Mutations in a minibinder against a sigma factor 70 domain protein

The target was a bacterial RNA polymerase sigma factor 70 region 4 type 2 domain-containing protein.

Target sequence: MTDWQGIVGRHSGLVWRTAYRLLGNEADAADCFQEAFVAALELSRRQRVRNWPGLLQQLSTRKALDALRDRSRRARRSGQPADWMAVPSRNPQPGQEAEAAELAAGLRQGLADLPHEQAEVFCLRYLNDLRYREIARLLGLKTSGVGVLLHRARQQLRQRLSSEKVRSDVEVSP

Starting binder: MLSRDERDERLLRILRRYRERARREFAREGREYLAEHGVRIVLRRLDRDEREDPAEHDLAVAIASVLIADALMRAAR

A model of the two together, with the target as the first chain:
């Protein structure tokens, strides 16, 4: 009766949001969307899936973070900025839009540089709004372990955003 | 009686169709959310300690920008 088309239809919004928020462009989000569903459906052929939203949030987050790391590695090798570092455009309120874009880019770069578990816990908690127990269950961690990883992730991201703000002011103010 | 290649093609068409629907719905939802709620509702999901530390504030704004403003800016294209 229920086939994988029903699973895709019910959860497509969740997977798209997860991918697009992290990757910031349609092409990368489309690849991530496909990869997440293909991985989930392949897993479902080997074992019973009891929590489709949780599995898809986990898989889409992992795939999106892997894509961010690939983007960051390519940018460093080529010396070209990654897509998330695109130059802000001038608008009627350029300070607010430019600041938001810089902060989003800083967060994406920070996530790409975090240890894998820290980045994953952060995204599941703050971008997917999962509770500590849900994250612990999905990742095979103790709830206390989730708290520790989250604390570390927030500390490193706070430091990065403060440092990039100072560096950005120097670079923008010739 | 579908071959493996035919099943794979059907899967990709279904993923493409629902991806396009999800993309449109996400763009609409982002605009409606900002019109009604703004960044402040997203900030409530963060721990209260962020209001006591300027670096926590920058992180909270970064999270909100990814969740709402970035989606709105990109989906409007």
């Amino acid at each position: 009766m229920t086939d994988w088309q029903g699973i895709v239809g019910r959860h497509s919004g969740l997977v798209w949001r997860t991918a697009y928020r992290l990757l910031g462009n349609e092409a990368d989000a489309a690849d991530c969307f496909q990869e997440a569903f293909v991985a989930a459906l392949e897993l479902s052929r080997r074992q019973r899936v009891r929590n489709w939203p949780g599995l898809l949030q986990q898989l889409s987050t992992r795939k999106a973070l892997d894509a961010l790391r690939d983007r960051s590695r390519r940018a460093r090798r080529s010396g070209q900025p990654a897509d998330w570092m695109a130059v802000p455009s001038r608008n009627p309120q350029p300070g607010q839009e430019a600041e938001a874009a810089e902060l989003a880019a800083g967060l994406r770069q920070g996530l790409a540089d975090l240890p894998h578990e820290q980045a994953e816990v952060f995204c599941l908690r703050y971008l997917n709004d999962l509770r500590y127990r849900e994250i612990a269950r999905l990742l095979g961690l103790k709830t206390s372990g989730v708290g520790v990883l989250l604390h570390r992730a927030r500390q490193q991201l706070r430091q990065r955003l403060s440092s990039e703000k100072v560096r950005s002011d120097v670079e923008v103010s010739p | 009686m579908l071959s493996r290649d035919e099943r794979d093609e059907r899967l990709l068409r279904i993923l493409r169709r629902y991806r396009e629907r999800a993309r449109r719905e996400f763009a609409r939802e982002g605009r409606e959310y900002l019109a009604e709620h703004g960044v402040r509702i997203v900030l409530r999901r963060l721990d209260r300690d962020e209001r006591e530390d300027p670096a926590e504030h920058d992180l909270a704004v970064a999270i909100a920008s990814v969740l709402i403003a970035d989606a709105l800016m990109r989906a409007a294209r």

All structures and binding outcomes were computed, not measured.

1. The first mutant carried L11F, in binder helix 1, where leucine had rested against target W4 and L41. There was reason to expect stronger binding than with the starting design, and this mutant became the incumbent. F11 kept those neighbors and added target F37 and V38, so the larger ring probably filled this hydrophobic patch more completely.

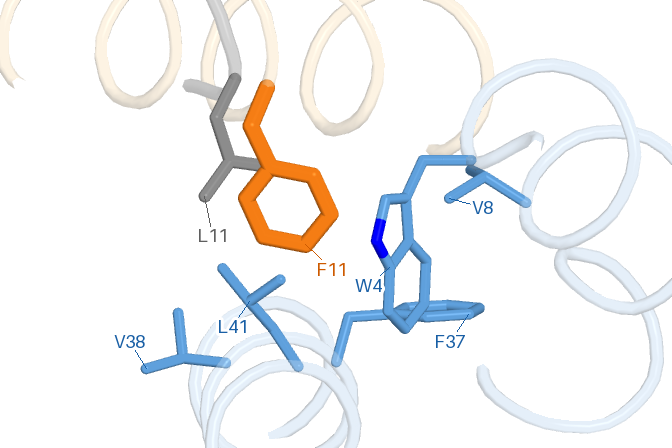
L11F beside target W4, V8, F37, V38 and L41, with the old side chain gray, the new one orange and target residues blue. These views use one predicted model apiece and draw its polar contacts as dashes; the description keeps to bonds found in a majority of the models.

2. R7P, F11M, I14V and R19H all fell in helix 1. R7 had no lasting contact, F11 filled its patch, I14 touched target Q5 and V8, and R19 met target W16, A30 and F33. Predicted affinity came out behind the incumbent's. H19 kept its partners, but M11 retained only W4 and V14 only Q5. Thinner packing was a plausible cause, although proline may also have disturbed the helix.

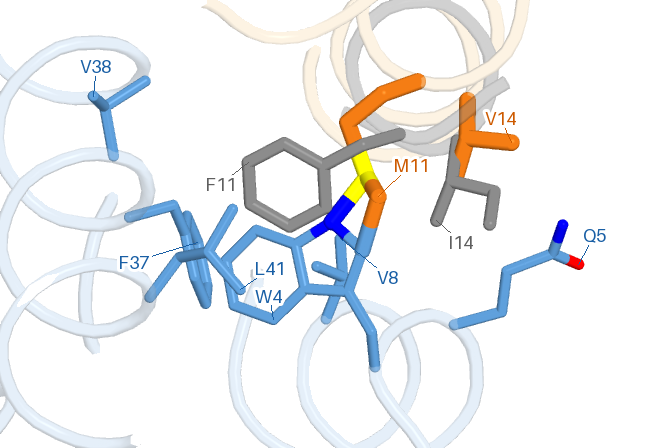
F11M and I14V with target W4, Q5, V8, F37, V38 and L41.

3. R10E reversed the charge of a helix 1 residue that had grazed target Q5. In the prediction, the binder likely bound as before, and the incumbent stayed. E10 had no regular partner, suggesting that charge mattered little here. Elsewhere, binder R45 formed a salt bridge with target D129, without evident benefit.

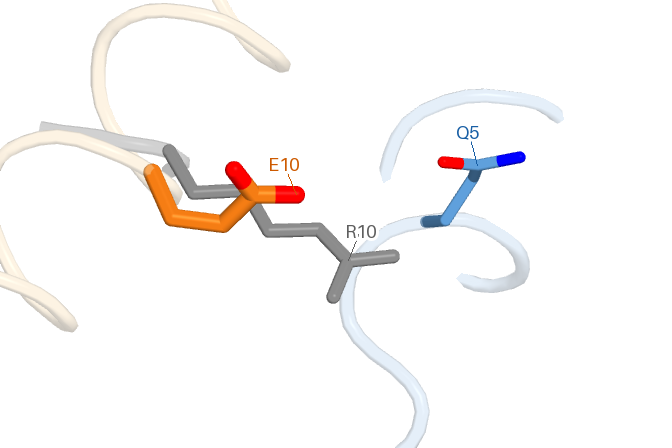
R10E with target Q5.

4. A69G removed a helix 2 methyl group that had just reached target Y20. The modelled mutant performed on par with the incumbent and was not kept. G69 made no lasting contact, while binder R45 engaged target D129 and the Y126 backbone. The methyl group had probably contributed little.

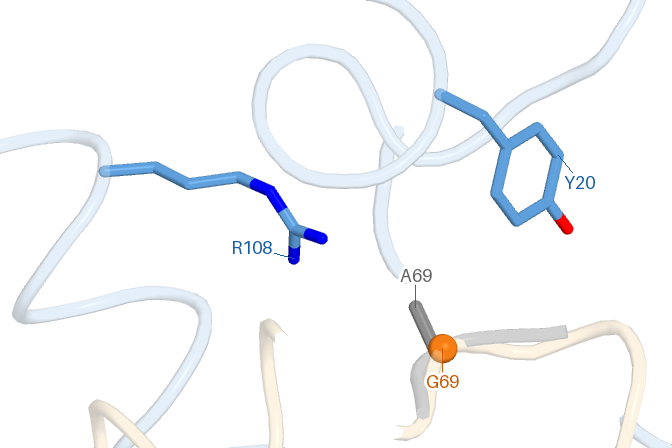
A69G with target Y20 and R108.

5. This mutant combined R21Q, V61F, L67N and R77K. Binder R21 had hydrogen-bonded to the target's G9 backbone, and terminal R77 had no regular partner. In helix 2, V61 touched target A100 and L103, and L67 touched target R21 and L127. Binding was expected to be neither stronger nor weaker, so the incumbent stood. Q21 lost the hydrogen bond, F61 kept only L103, N67 kept only packing against target R21, and K77 brushed target N91. The lost contacts were perhaps dispensable, or their loss was offset.

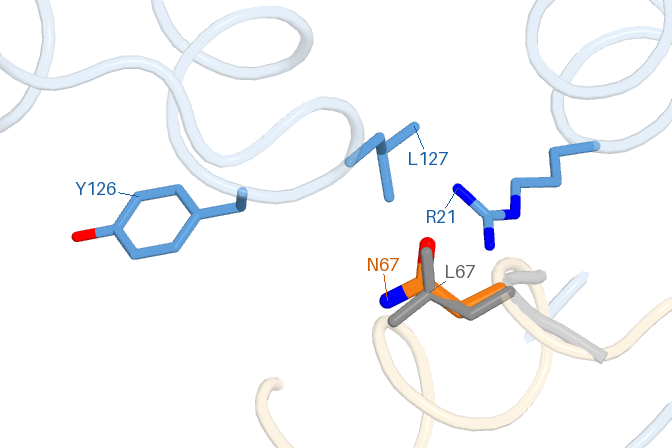
L67N with target R21, Y126 and L127.

6. A22R, R23A, V66H and L67V spanned both helices. A22 had sat against target S12 and W16, and R23 against W16 with a salt bridge to target E26. V66 and L67 shared target R21 and L127, with V66 also reaching A104 and L107. Computed affinity fell far behind the incumbent's. R22 and H66 made new hydrogen bonds, but the salt bridge vanished, H66 lost L127, and V67 scarcely reached it. Losing the charge pair and putting histidine in a largely nonpolar site could both have hurt, though neither was tested alone.

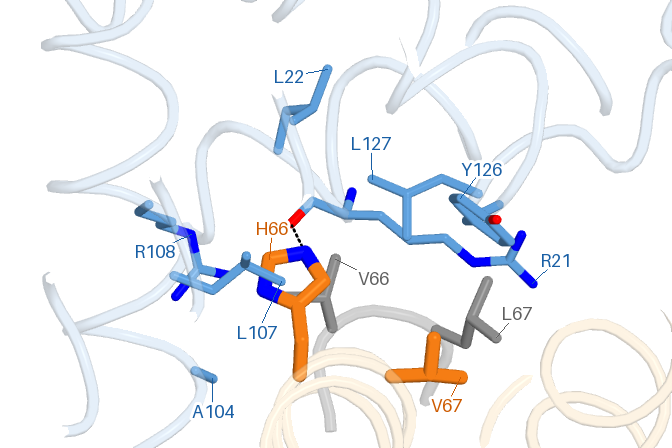
V66H and L67V with target R21, L22, A104, L107, R108, Y126 and L127.

7. Y18H came with A64Q, I68L and M73L. Y18, in helix 1, had lain against target Q5, V8 and G9, while the helix 2 residues had no consistent contacts. The binder was predicted to bind more tightly, and all four mutations entered the incumbent. H18 kept V8 and G9, Q64 and L68 stayed unengaged, and L73 met target V87. That nonpolar contact may have helped, but no single mutation could be credited.

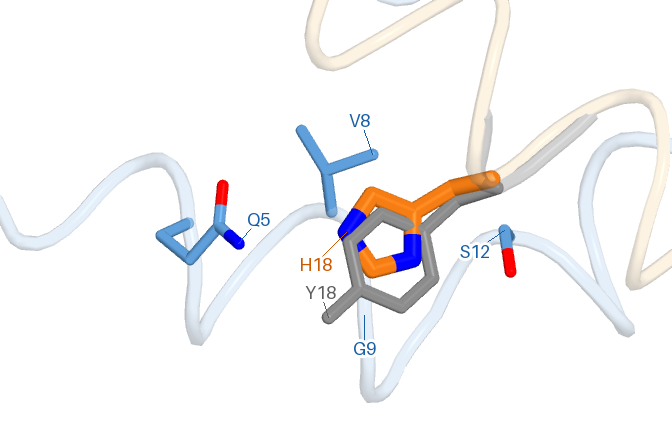
Y18H with target Q5, V8, G9 and S12.

8. D70Y replaced a helix 2 aspartate that had leaned on target Y20. The mutant performed worse than the incumbent in the prediction and was dropped. The pose shifted, leaving Y70 without a regular partner. Binder R48 and D49 gained salt bridges to target D129 and R125, respectively, but binder F26 lost target R21 and binder D58 lost target L103. The cost may have come from this rearrangement as much as from the ring itself.

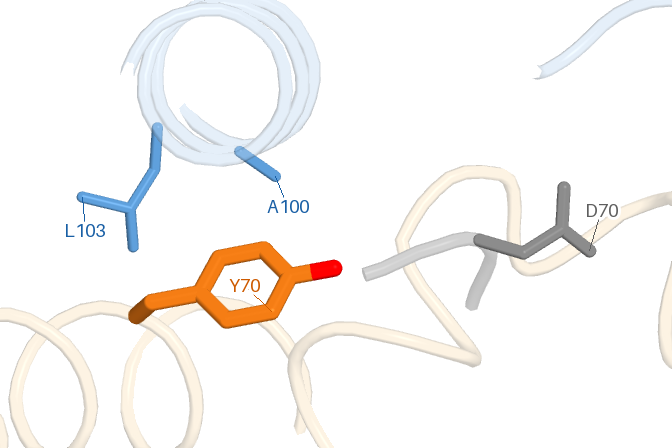
D70Y with target A100 and L103, the old binder overlaid on the new pose.

9. V66M lengthened a helix 2 side chain that had sat among target R21, A104, L107 and L127. There was reason to expect unchanged binding, and valine was retained. M66 gave up target R21 and added L22, R108 and L111. The site apparently had room for a longer, flexible nonpolar chain without rewarding its extra reach.

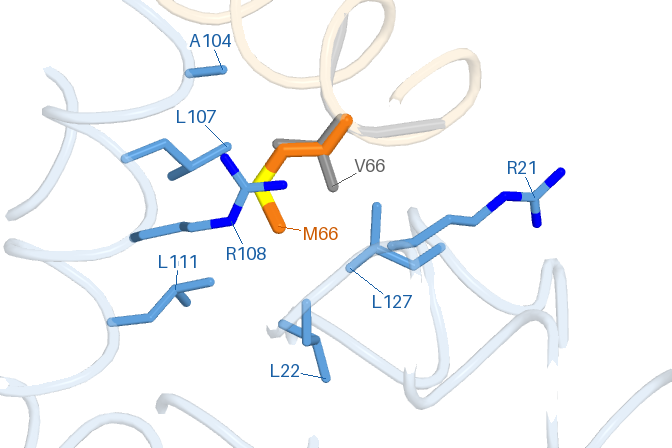
V66M with target R21, L22, A104, L107, R108, L111 and L127.

10. L15V shortened a helix 1 residue nestled against target V8, F33, Q34 and F37. Predicted affinity came out even with the incumbent's, and leucine stayed. V15 lost V8 but held the rest, suggesting that a smaller hydrophobic residue sufficed if it still reached the aromatic rings.

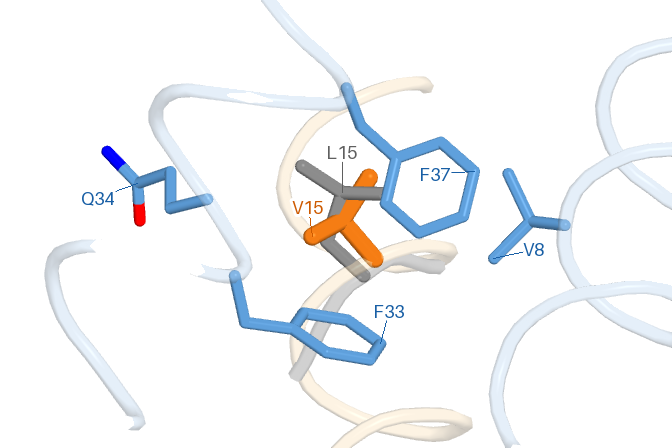
L15V with target V8, F33, Q34 and F37.

11. L15E changed the same leucine, alongside A55Q, L67E and L73I in helix 2. A55 had touched target R158, L67 target R21 and L127, and L73 target V87. As modelled, the binder likely bound far more loosely than the incumbent. E15 lost V8 and F37, E67 lost L127, and I73 left V87, although Q55 added target S162. Placing carboxylates against nonpolar surfaces probably cost the most, since uncharged V15 and N67 had appeared in tolerated mutants.

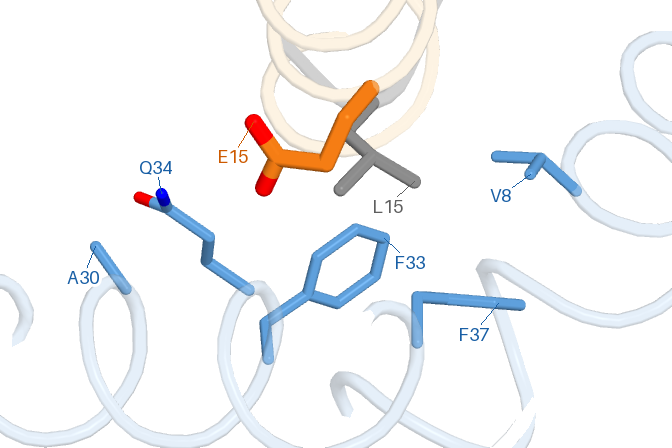
L15E with target V8, A30, F33, Q34 and F37.

12. L12K, R21H and A55I accompanied a repeat of D70Y. L12 had touched target Q34, binder R21 had skimmed target G9 and S12, A55 met target R158, and D70 met target Y20. The mutant was computed to perform on par with the incumbent, which remained. K12 only brushed Q34, H21 disengaged, I55 kept R158, and Y70 found target E97. A new salt bridge from binder D53 to target R158 may have offset the penalty seen with D70Y alone, but the contacts did not settle this.

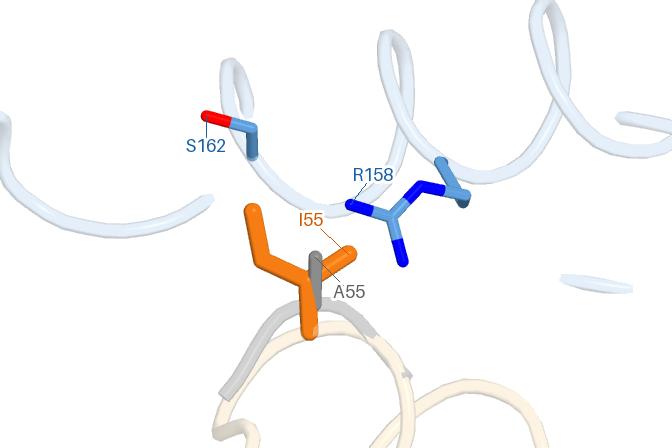
A55I with target R158 and S162.

13. L15R, A22I and E29K in helix 1 came with L72F in helix 2. L15 had occupied the patch around target F33 and F37, A22 faced target S12 and W16, E29 grazed target R17, and L72 had no regular partner. Binding was expected to be far weaker than the incumbent's. No reliable pose emerged, so new contacts could not be read. A charge at position 15 was again a suspect, as was crowding at position 22.

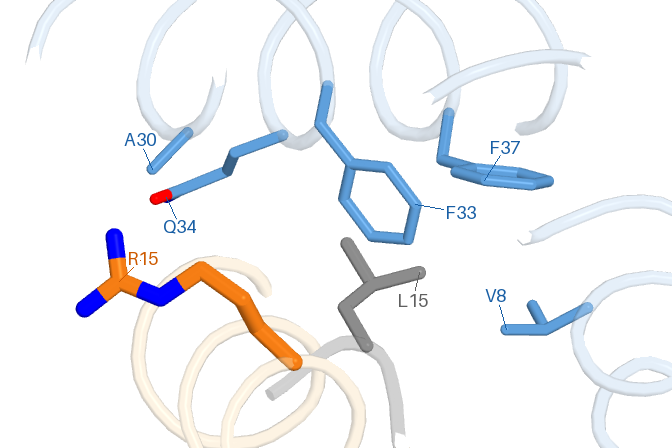
L15R with target V8, A30, F33, Q34 and F37.

14. A62E put a charge into helix 2, where alanine had rested on target L103 and L107. Predicted affinity came out far ahead, and the mutant became the incumbent. E62 itself made no lasting contact, and the pose shifted. Binder E29 formed a salt bridge with target R17, binder L46 met target Y126, and binder D47 made a backbone hydrogen bond to target R125. Glutamate probably disfavored the old nonpolar seat and so promoted an arrangement that made better use of other residues.

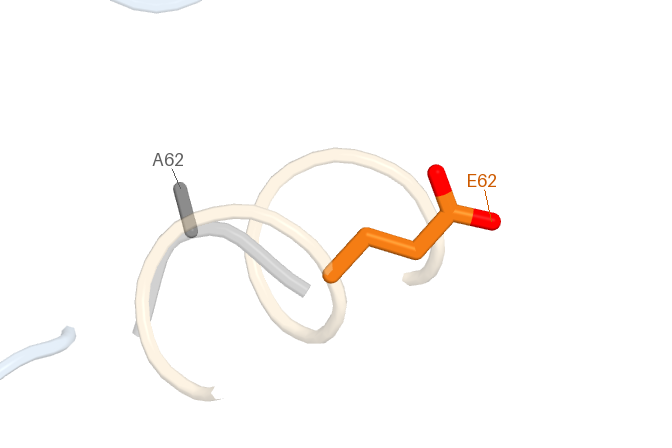
A62E with the old binder overlaid on the new pose and no target residue near enough to draw.

15. L68I restored the original helix 2 residue where leucine now touched target R21. The prediction suggested that the binder held as before, and leucine was kept. I68 added target L127, and binder V42 and L43 engaged the target's C-terminal end, but the salt bridge from binder E29 to target R17 disappeared. Gains and losses may have cancelled.

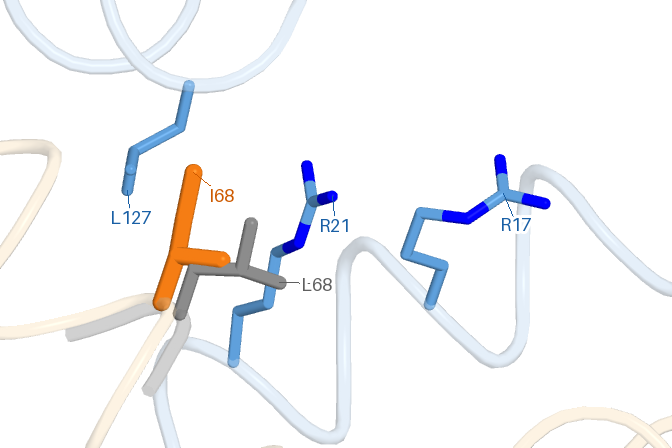
L68I with target R17, R21 and L127.

16. H18Y restored tyrosine in helix 1, where histidine had touched target V8 and G9. The modelled mutant performed on par with the incumbent and did not replace it. Y18 regained target Q5, and binder L43 made backbone hydrogen bonds with target E171 and S173. Either ring seemed adequate, at least in the A62E background.

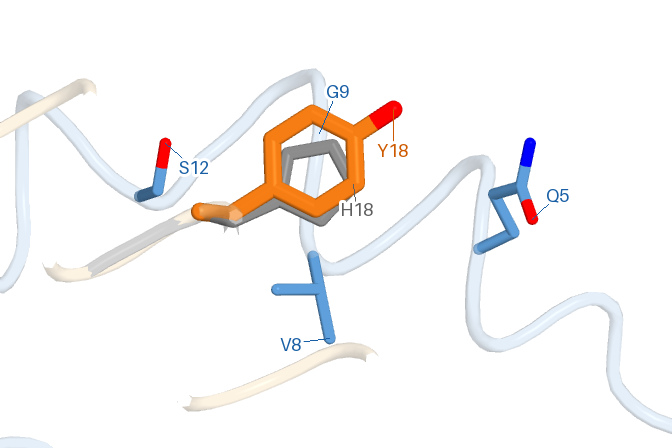
H18Y with target Q5, V8, G9 and S12.

The best design was mutant 14, which carried L11F, Y18H, A62E, A64Q, I68L and M73L. It was predicted to bind far better than the starting design, with a confidently modelled interface.

Final binder: MLSRDERDERFLRILRRHRERARREFAREGREYLAEHGVRIVLRRLDRDEREDPAEHDLAVEIQSVLLADALLRAAR

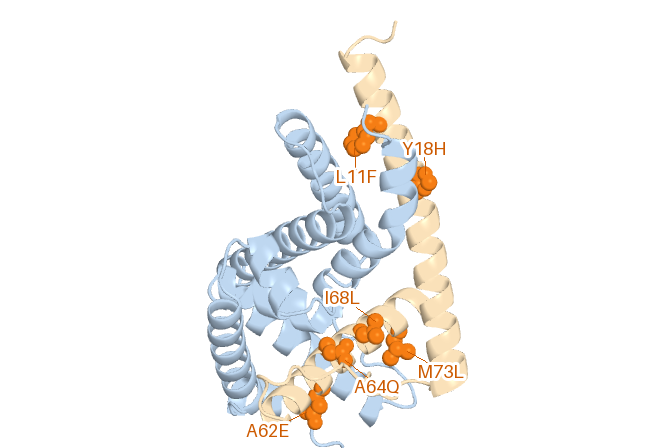
The final complex, with the target pale blue, the binder pale orange and side chains changed from the start as orange spheres.

On binder helix 1, the predictions favored phenylalanine at position 11, against target W4, F37, V38 and L41, and leucine or valine at 15, against target F33 and F37. Binder I14 covered target V8, while binder R19, A22, R23 and F26 gathered around target W16, with R23 pairing with target E26. Position 18 accepted histidine or tyrosine.

On helix 2, they favored glutamate at 62, apparently for its effect on the pose. In that pose, nonpolar binder I63, V66 and L67 covered the surface around target L103, L107, F122 and L127. Acidic binder residues met the target's arginines: D47 with R131, E52 with R125, E56 with R154 and D70 with R108. These pairings were not tested individually.

The predictions argued against D70Y alone and, less certainly because the mutations came in groups, against charge at 15, bulk at 22, reduced packing at 11 and 14, histidine at 66 and glutamate at 67. They favored keeping the nonpolar faces of both helices intact, with complementary charges around them.